# Designing a Minibinder for an Arsenate Reductase

A protein surface that mixes greasy side chains with charges of both signs poses a chemical problem: a binder must cover the nonpolar parts without stranding polar groups away from water. Our site, on arsenate reductase (glutaredoxin) from Burkholderiales, is such a surface. All structures and effects on binding described here come from computation, not experiment.

Target sequence: MITIYHNPRCSKSRAALEIAQQYAEQHQLALQVVEYLKTPLNSAQLQTLQTQLGAQASELVREHSDLTEEQQRQILLEQPELMQRPIIRFNDKAVIARPTELIHRLLTE

Starting minibinder: VERQRIKYRRQIRENQAQIDILQGKIDKVKAREQAVMNVITEGDTELNAQAKALRQQIIEIMLVQIYHKSRKQAAEQKLAAL

Co-folded model of the target and the binder:
Amino acid sequence: MITIYHNPRCSKSRAALEIAQQYAEQHQLALQVVEYLKTPLNSAQLQTLQTQLGAQASELVREHSDLTEEQQRQILLEQPELMQRPIIRFNDKAVIARPTELIHRLLTE
Amino acid sequence: VERQRIKYRRQIRENQAQIDILQGKIDKVKAREQAVMNVITEGDTELNAQAKALRQQIIEIMLVQIYHKSRKQAAEQKLAAL
């Protein structure tokens, strides 16, 4: 199952959704779309996401890369709009799809 | 023991006051950021830079607020252990 953390007001997030939709249809995969502003991630979900992002975890909060993972979680529990987007999750790995070429690398590995 | 209870209750009140002041500041900066986002147009580099700076301000204020939340929680735990 492919999961996208999506903001419909973000053009890069819309572009990533189209790529994920097309790939899921072509490969007969389930696609889960999470609008994280309506259904924010809880602490456990954020911790899992940080693990799956690996090196990109430092970029999880928009505009601020010097935060510890604990600080990121504390901020994003209170202000989910500060989460970087789009994010694609597949097979226990995740990517911040900036640039969108990272989606193909995630889905084919 | 009663002196320690008074001390921890004071610490709880003082940190809560800072949390509330900082929440007011966060709300004001969020309102300014929303106002910029409401009028921003595609390619407006000046307003985009303003929105970015406002989001960075929110994060910095939140870090100070998190510090006070942590100190309040520690005092609450010590008070409960008495």
């Amino acid at each position: 199952m492919i999961t996208i953390y999506h903001n419909p007001r973000c053009s890069k997030s819309r572009a990533a959704l189209e790529i994920a939709q097309q790939y899921a249809e072509q490969h007969q995969l389930a696609l889960q779309v999470v609008e994280y502003l309506k259904t924010p991630l809880n602490s456990a979900q954020l911790q899992t996401l940080q693990t799956q992002l690996g090196a990109q975890a430092s970029e999880l909060v928009r505009e601020h890369s010097d935060l510890t993972e604990e600080q990121q979680r504390q901020i994003l529990l209170e202000q989910p709009e500060l989460m970087q987007r789009p994010i694609i999750r597949f097979n226990d790995k995740a990517v911040i799809a900036r640039p969108t070429e990272l989606i193909h690398r995630l889905l084919t590995e | 023991v009663e002196r320690q209870r008074i001390k921890y209750r004071r610490q709880i009140r003082e940190n809560q006051a800072q949390i509330d002041i900082l929440q007011g500041k966060i709300d004001k900066v969020k309102a300014r950021e929303q106002a910029v986002m409401n009028v921003i147009t595609e390619g407006d580099t000046e307003l985009n830079a303003q929105a970015k700076a406002l989001r960075q301000q929110i994060i910095e204020i939140m870090l100070v607020q998190i510090y006070h939340k942590s100190r309040k929680q520690a005092a609450e735990q010590k008070l409960a252990a008495l």

The binder approaches mainly with its second helix, facing the target's loop residues V61 to H64 and L67 and the stretch from Q71 to L82. Each candidate carries replacements in the template, meaning the best binder so far.

## 1. Candidate I58M

Relative to the template, I58M is predicted to strengthen the association with the target. I58, in helix 2, only grazes target L82, whereas methionine rests against both L82 and Q79. Its longer, unbranched chain probably reaches surface that isoleucine cannot. This candidate becomes the template.

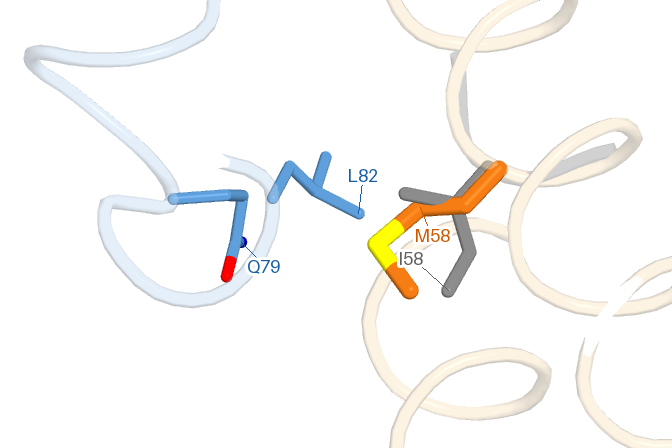
I58M beside target Q79 and L82, with the old side chain gray, the new one orange and target residues blue. The close-ups each come from a single predicted structure, whose polar contacts are dashed; the description keeps to bonds found in a majority of the models.

## 2. Candidate M62A

In the model, M62A renders the binder less sticky toward the target. M62, in helix 2, lies against target I75 and Q79, while alanine scarcely reaches I75. Binder Q56 also loses its hydrogen bond to the backbone of target E63. The methyl group likely leaves nonpolar surface uncovered, and methionine stays.

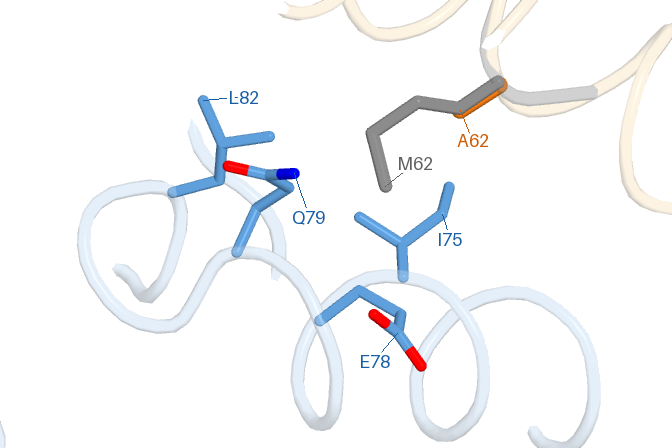
M62A with target I75, E78, Q79 and L82.

## 3. Candidate R55E

Upon R55E, the complex is predicted to form less readily. R55, in helix 2, forms a salt bridge with target E63 despite lying near the positive target R62. Glutamate pairs with R62 instead, and binder K52 takes over the bridge to E63, but Q56 loses its hold on that residue. The new pairings apparently do not repay the losses, so arginine stays.

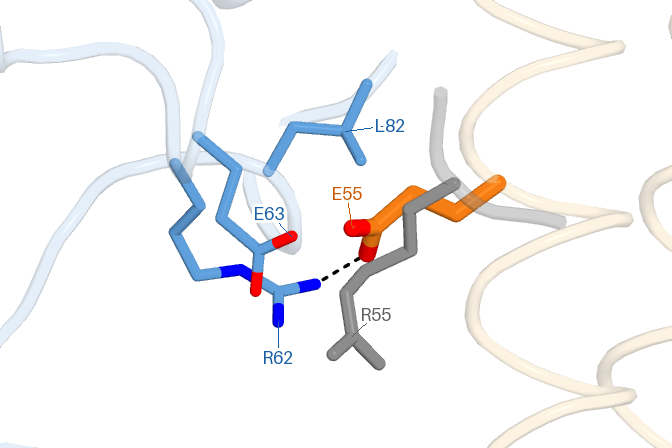
R55E with target R62, E63 and L82.

## 4. Candidate E42Q

When E42Q is applied, predicted binding persists essentially unchanged. E42, in a binder loop, just brushes target S11, and glutamine makes no lasting contact. The charge seems to matter little in this template, which is retained.

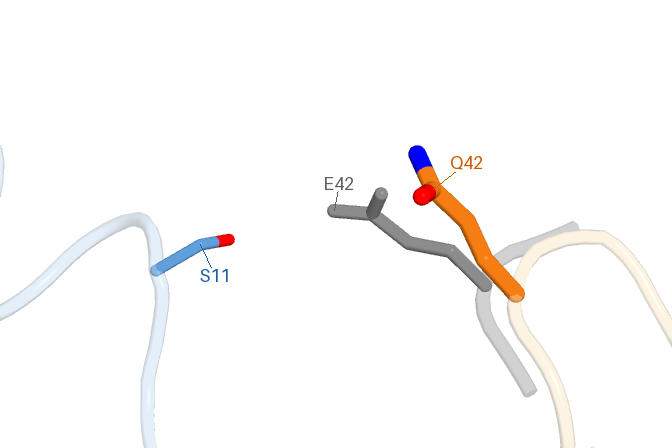
E42Q near target S11.

## 5. Candidate K52R

Swapped into the template, K52R does not appreciably alter predicted binding. Both side chains lean from helix 2 onto target E63. Each is long and positive, which plausibly makes them interchangeable here. Lysine remains.

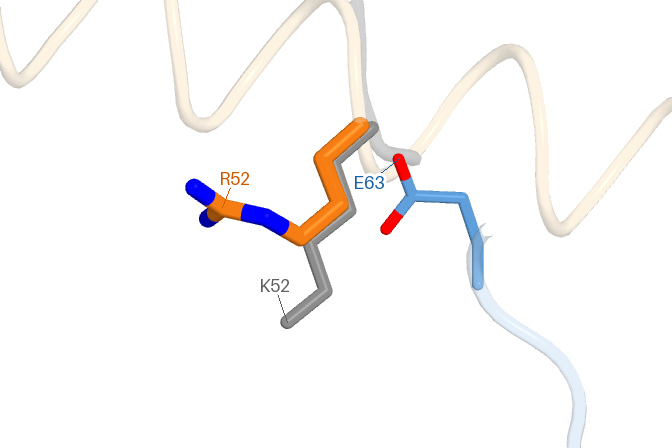
K52R beside target E63.

## 6. Candidate M62F

Compared with the template, M62F greatly weakens the predicted association. Phenylalanine keeps contact with target I75 but meets E78 in place of Q79. Taken with the alanine result, this suggests that the site needs a side chain that both fills the space and bends to its shape. Methionine stays.

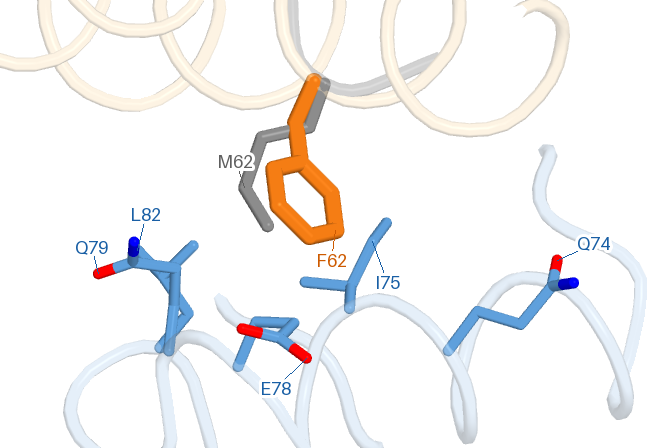
M62F with target Q74, I75, E78, Q79 and L82.

## 7. Candidate L63F

L63F renders the modelled binder far less sticky. L63, in helix 2, nestles against target L67 and Q71. With phenylalanine the binder cannot be placed reliably, so the new contacts are unknown. The ring may be too bulky, and leucine is kept.

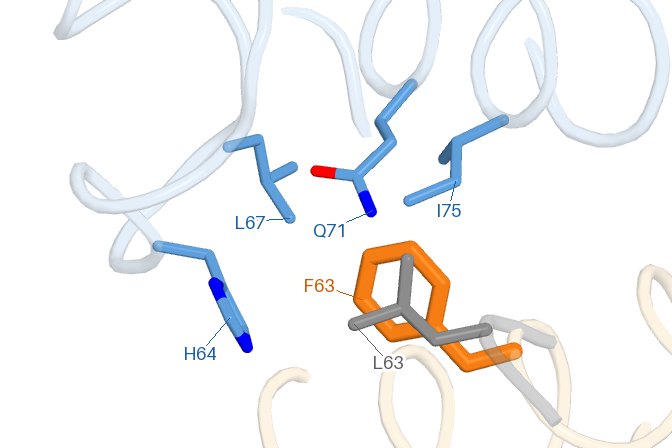
L63F with target H64, L67, Q71 and I75.

## 8. Candidate I59L and L63W

Upon I59L and L63W, the complex is expected to form much less readily. In the template, I59 of helix 2 touches target V61, H64 and L67, next to the patch that L63 covers. The candidate has no dependable binding geometry. Tryptophan is suspect, given the phenylalanine result, but the two effects cannot be separated. Neither replacement is kept.

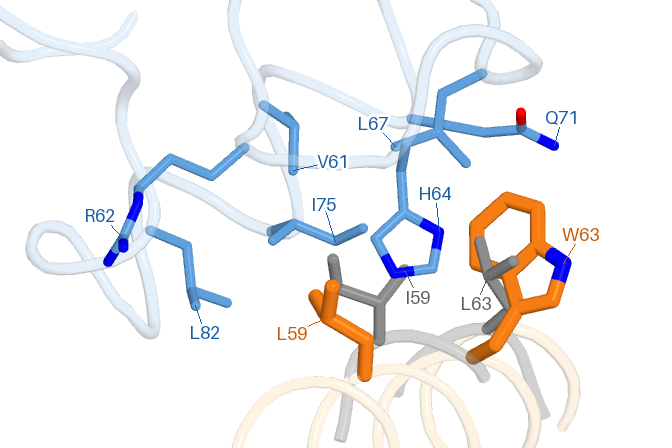
I59L and L63W with target V61, R62, H64, L67, Q71, I75 and L82.

## 9. Candidate K30Q and K52V

With K30Q and K52V applied, predicted binding stays about the same. K30, in helix 1, hydrogen-bonds to target Q79 and forms a salt bridge with E81; glutamine hydrogen-bonds to both. Valine, like the lysine it replaces, sits against target E63. Neither positive charge appears essential, although opposing effects could cancel. The template stands.

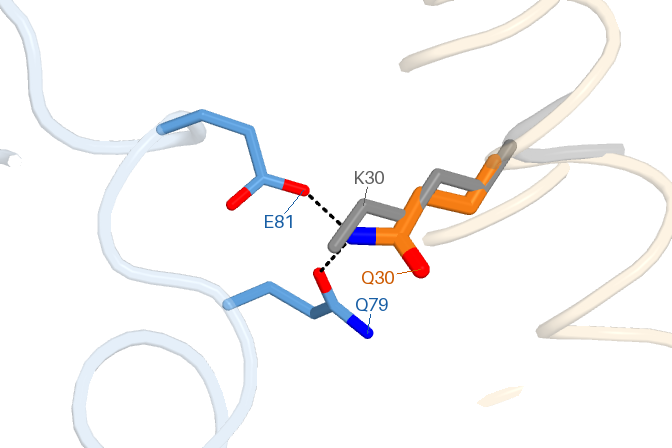
K30Q with target Q79 and E81.

## 10. Candidate I59D

Introduced into the template, I59D severely impairs predicted binding. Isoleucine's contacts with target V61, H64 and L67 give way to a complex too uncertain to interpret. Burying a carboxylate against valine and leucine would strip away its water with little in return, a likely cause. The replacement is dropped.

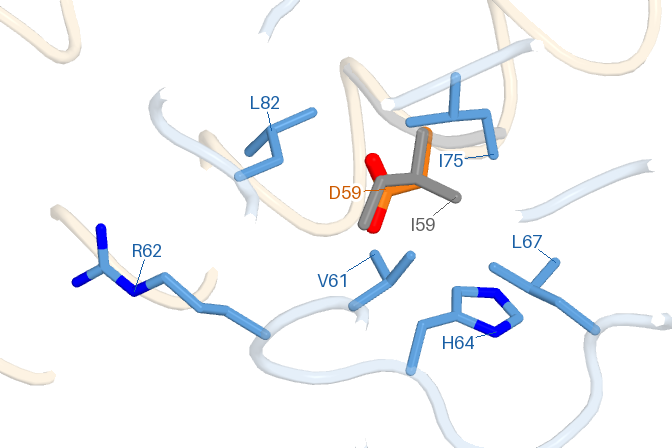
I59D laid onto the earlier design's pose, with target V61, R62, H64, L67, I75 and L82.

## 11. Candidate L63V and K69Q

Relative to the template, L63V with K69Q leaves the predicted association about level. Valine only skims target L67, Q71 and I75, while binder I66 gains contact with I75, perhaps compensating. Farther along helix 2, glutamine gives up the faint contact of K69 with target E78. Position 63 seems to tolerate shrinking better than enlargement. The template is unchanged.

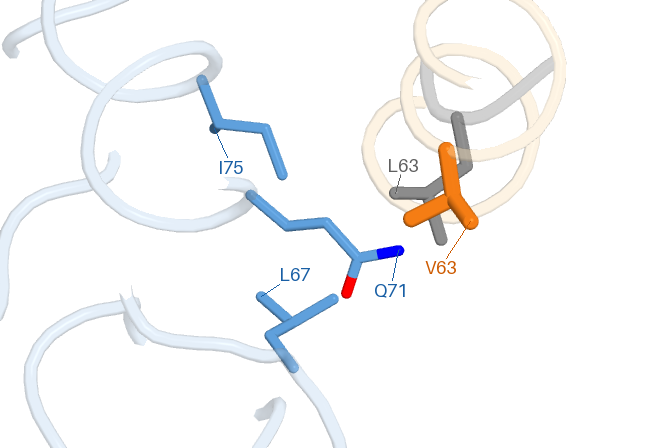
L63V with target L67, Q71 and I75.

## 12. Candidate R55K

In the model, R55K makes the binder much less sticky. Lysine still lies against target R62, E63 and L82, and still brings a like charge near R62, but the salt bridge to E63 is gone. Binder K30 also loses its bridge to target E81, and I59 its contact with V61. Positive charge alone seems insufficient without arginine's reach and broad guanidinium group. R55 stays.

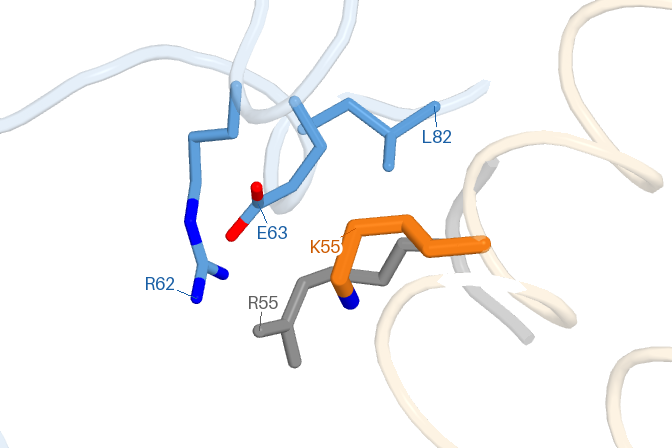
R55K with target R62, E63 and L82.

## 13. Candidate M37E and I59T

Upon M37E and I59T, the complex is predicted to form more readily. M37, in helix 1, has no stable contact, whereas glutamate comes just within reach of the oppositely charged target R62. Threonine keeps isoleucine's branched shape and its contact with target H64, but lets go of V61 and L67. Binder L63 gains target I75, and Q56 loses its hydrogen bond to the E63 backbone.

These contacts do not clearly explain the gain, and neither replacement can be credited alone. Both enter the template.

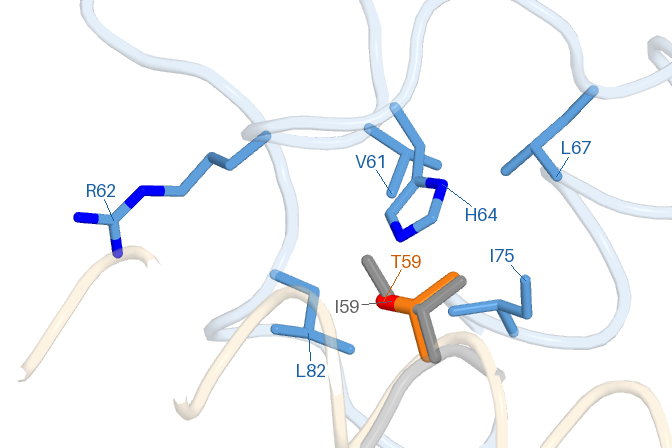
I59T with target V61, R62, H64, L67, I75 and L82.

## 14. Candidate K52Y

When K52Y is applied, predicted binding weakens sharply. Tyrosine rests on target E63 as lysine does, and binder E37 even gains a backbone hydrogen bond to target R9. The contacts leave the loss unexplained, though a rigid ring may fit worse than lysine, arginine or valine. Lysine is kept.

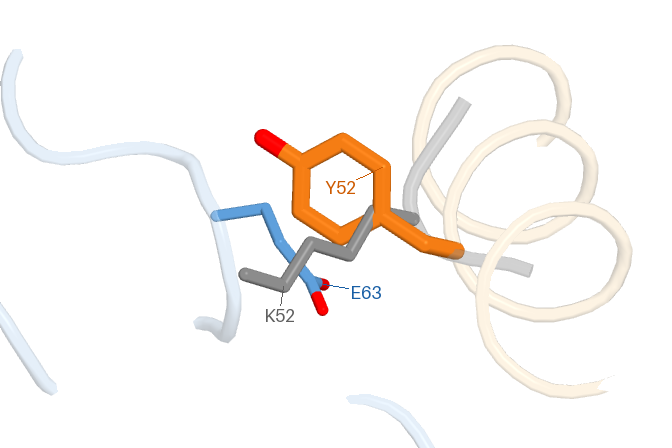
K52Y beside target E63.

## 15. Candidate E33Y

Swapped into the template, E33Y boosts predicted binding. E33, in helix 1, makes no persistent contact, while tyrosine lies against target E81, and the backbone hydrogen bond from binder E37 to target R9 appears here too. The ring probably helps by adding contact area while removing a negative charge near E81. This candidate becomes the template.

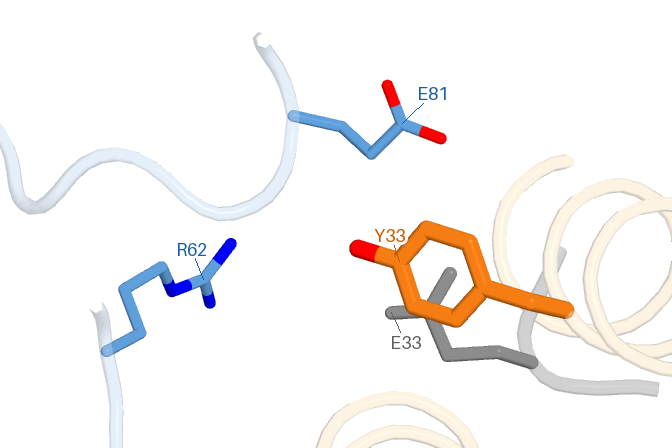
E33Y with target R62 and E81.

## 16. Candidate R55E

Relative to the updated template, R55E greatly weakens the predicted association. Glutamate again pairs with target R62 and touches L82, but it places a negative charge beside target E63, arginine's former partner. Pairing with E63 seems to be worth more than pairing with R62. Arginine remains.

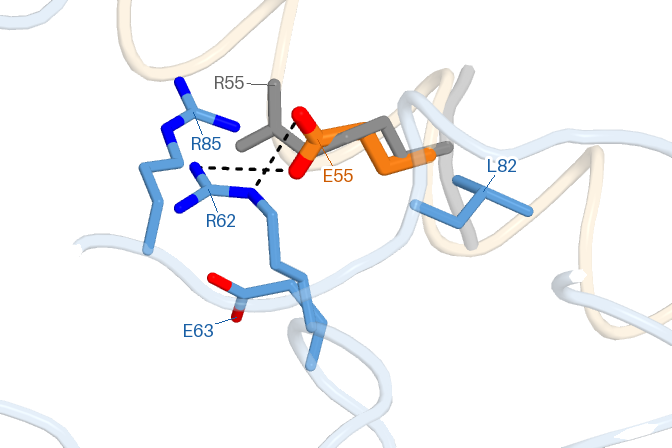
R55E with target R62, E63, L82 and R85.

## 17. Candidate M62F

In the updated template, M62F renders the modelled binder far less sticky. Methionine spans target I75, E78 and Q79, while phenylalanine misses Q79. The repeated result supports the inference that a flexible chain suits this surface. Methionine stays.

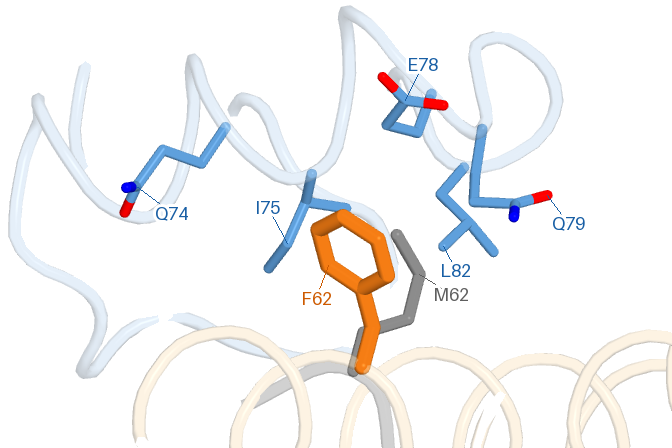
M62F with target Q74, I75, E78, Q79 and L82.

## What the Target Wants

The best design is candidate 15, which carries E33Y, M37E, I58M and I59T and is predicted to bind far better than the starting minibinder.

Final sequence: VERQRIKYRRQIRENQAQIDILQGKIDKVKARYQAVENVITEGDTELNAQAKALRQQMTEIMLVQIYHKSRKQAAEQKLAAL

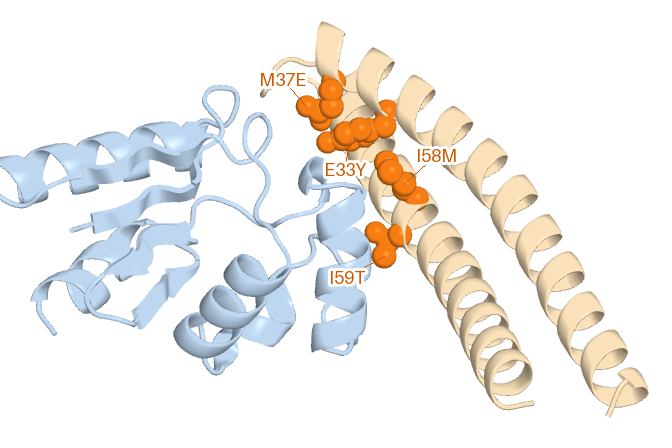
The whole final complex, with the target pale blue, the binder pale orange and side chains that differ from the start as orange spheres.

The predicted interface is well defined and centers on helix 2. Here the predictions favor flexible methionines at binder positions 58 and 62, around target I75 and Q79, and a modest aliphatic side chain at 63, against target L67 and Q71. They favor arginine at 55, paired with target E63. Position 59 accepts a branched, uncharged residue beside target H64, with threonine tested only alongside E37.

On helix 1, the predictions favor tyrosine at 33 against target E81, and accept lysine or, alongside V52, glutamine at 30 near target Q79. The final model also links binder E60 to target H64, which no candidate tests, and binder E42 to target S11 and R14, although that charge seems dispensable in an earlier template.

The predictions disfavor aromatic rings at binder positions 52, 62 and 63, alanine at 62, aspartate at 59, and lysine or glutamate in place of R55.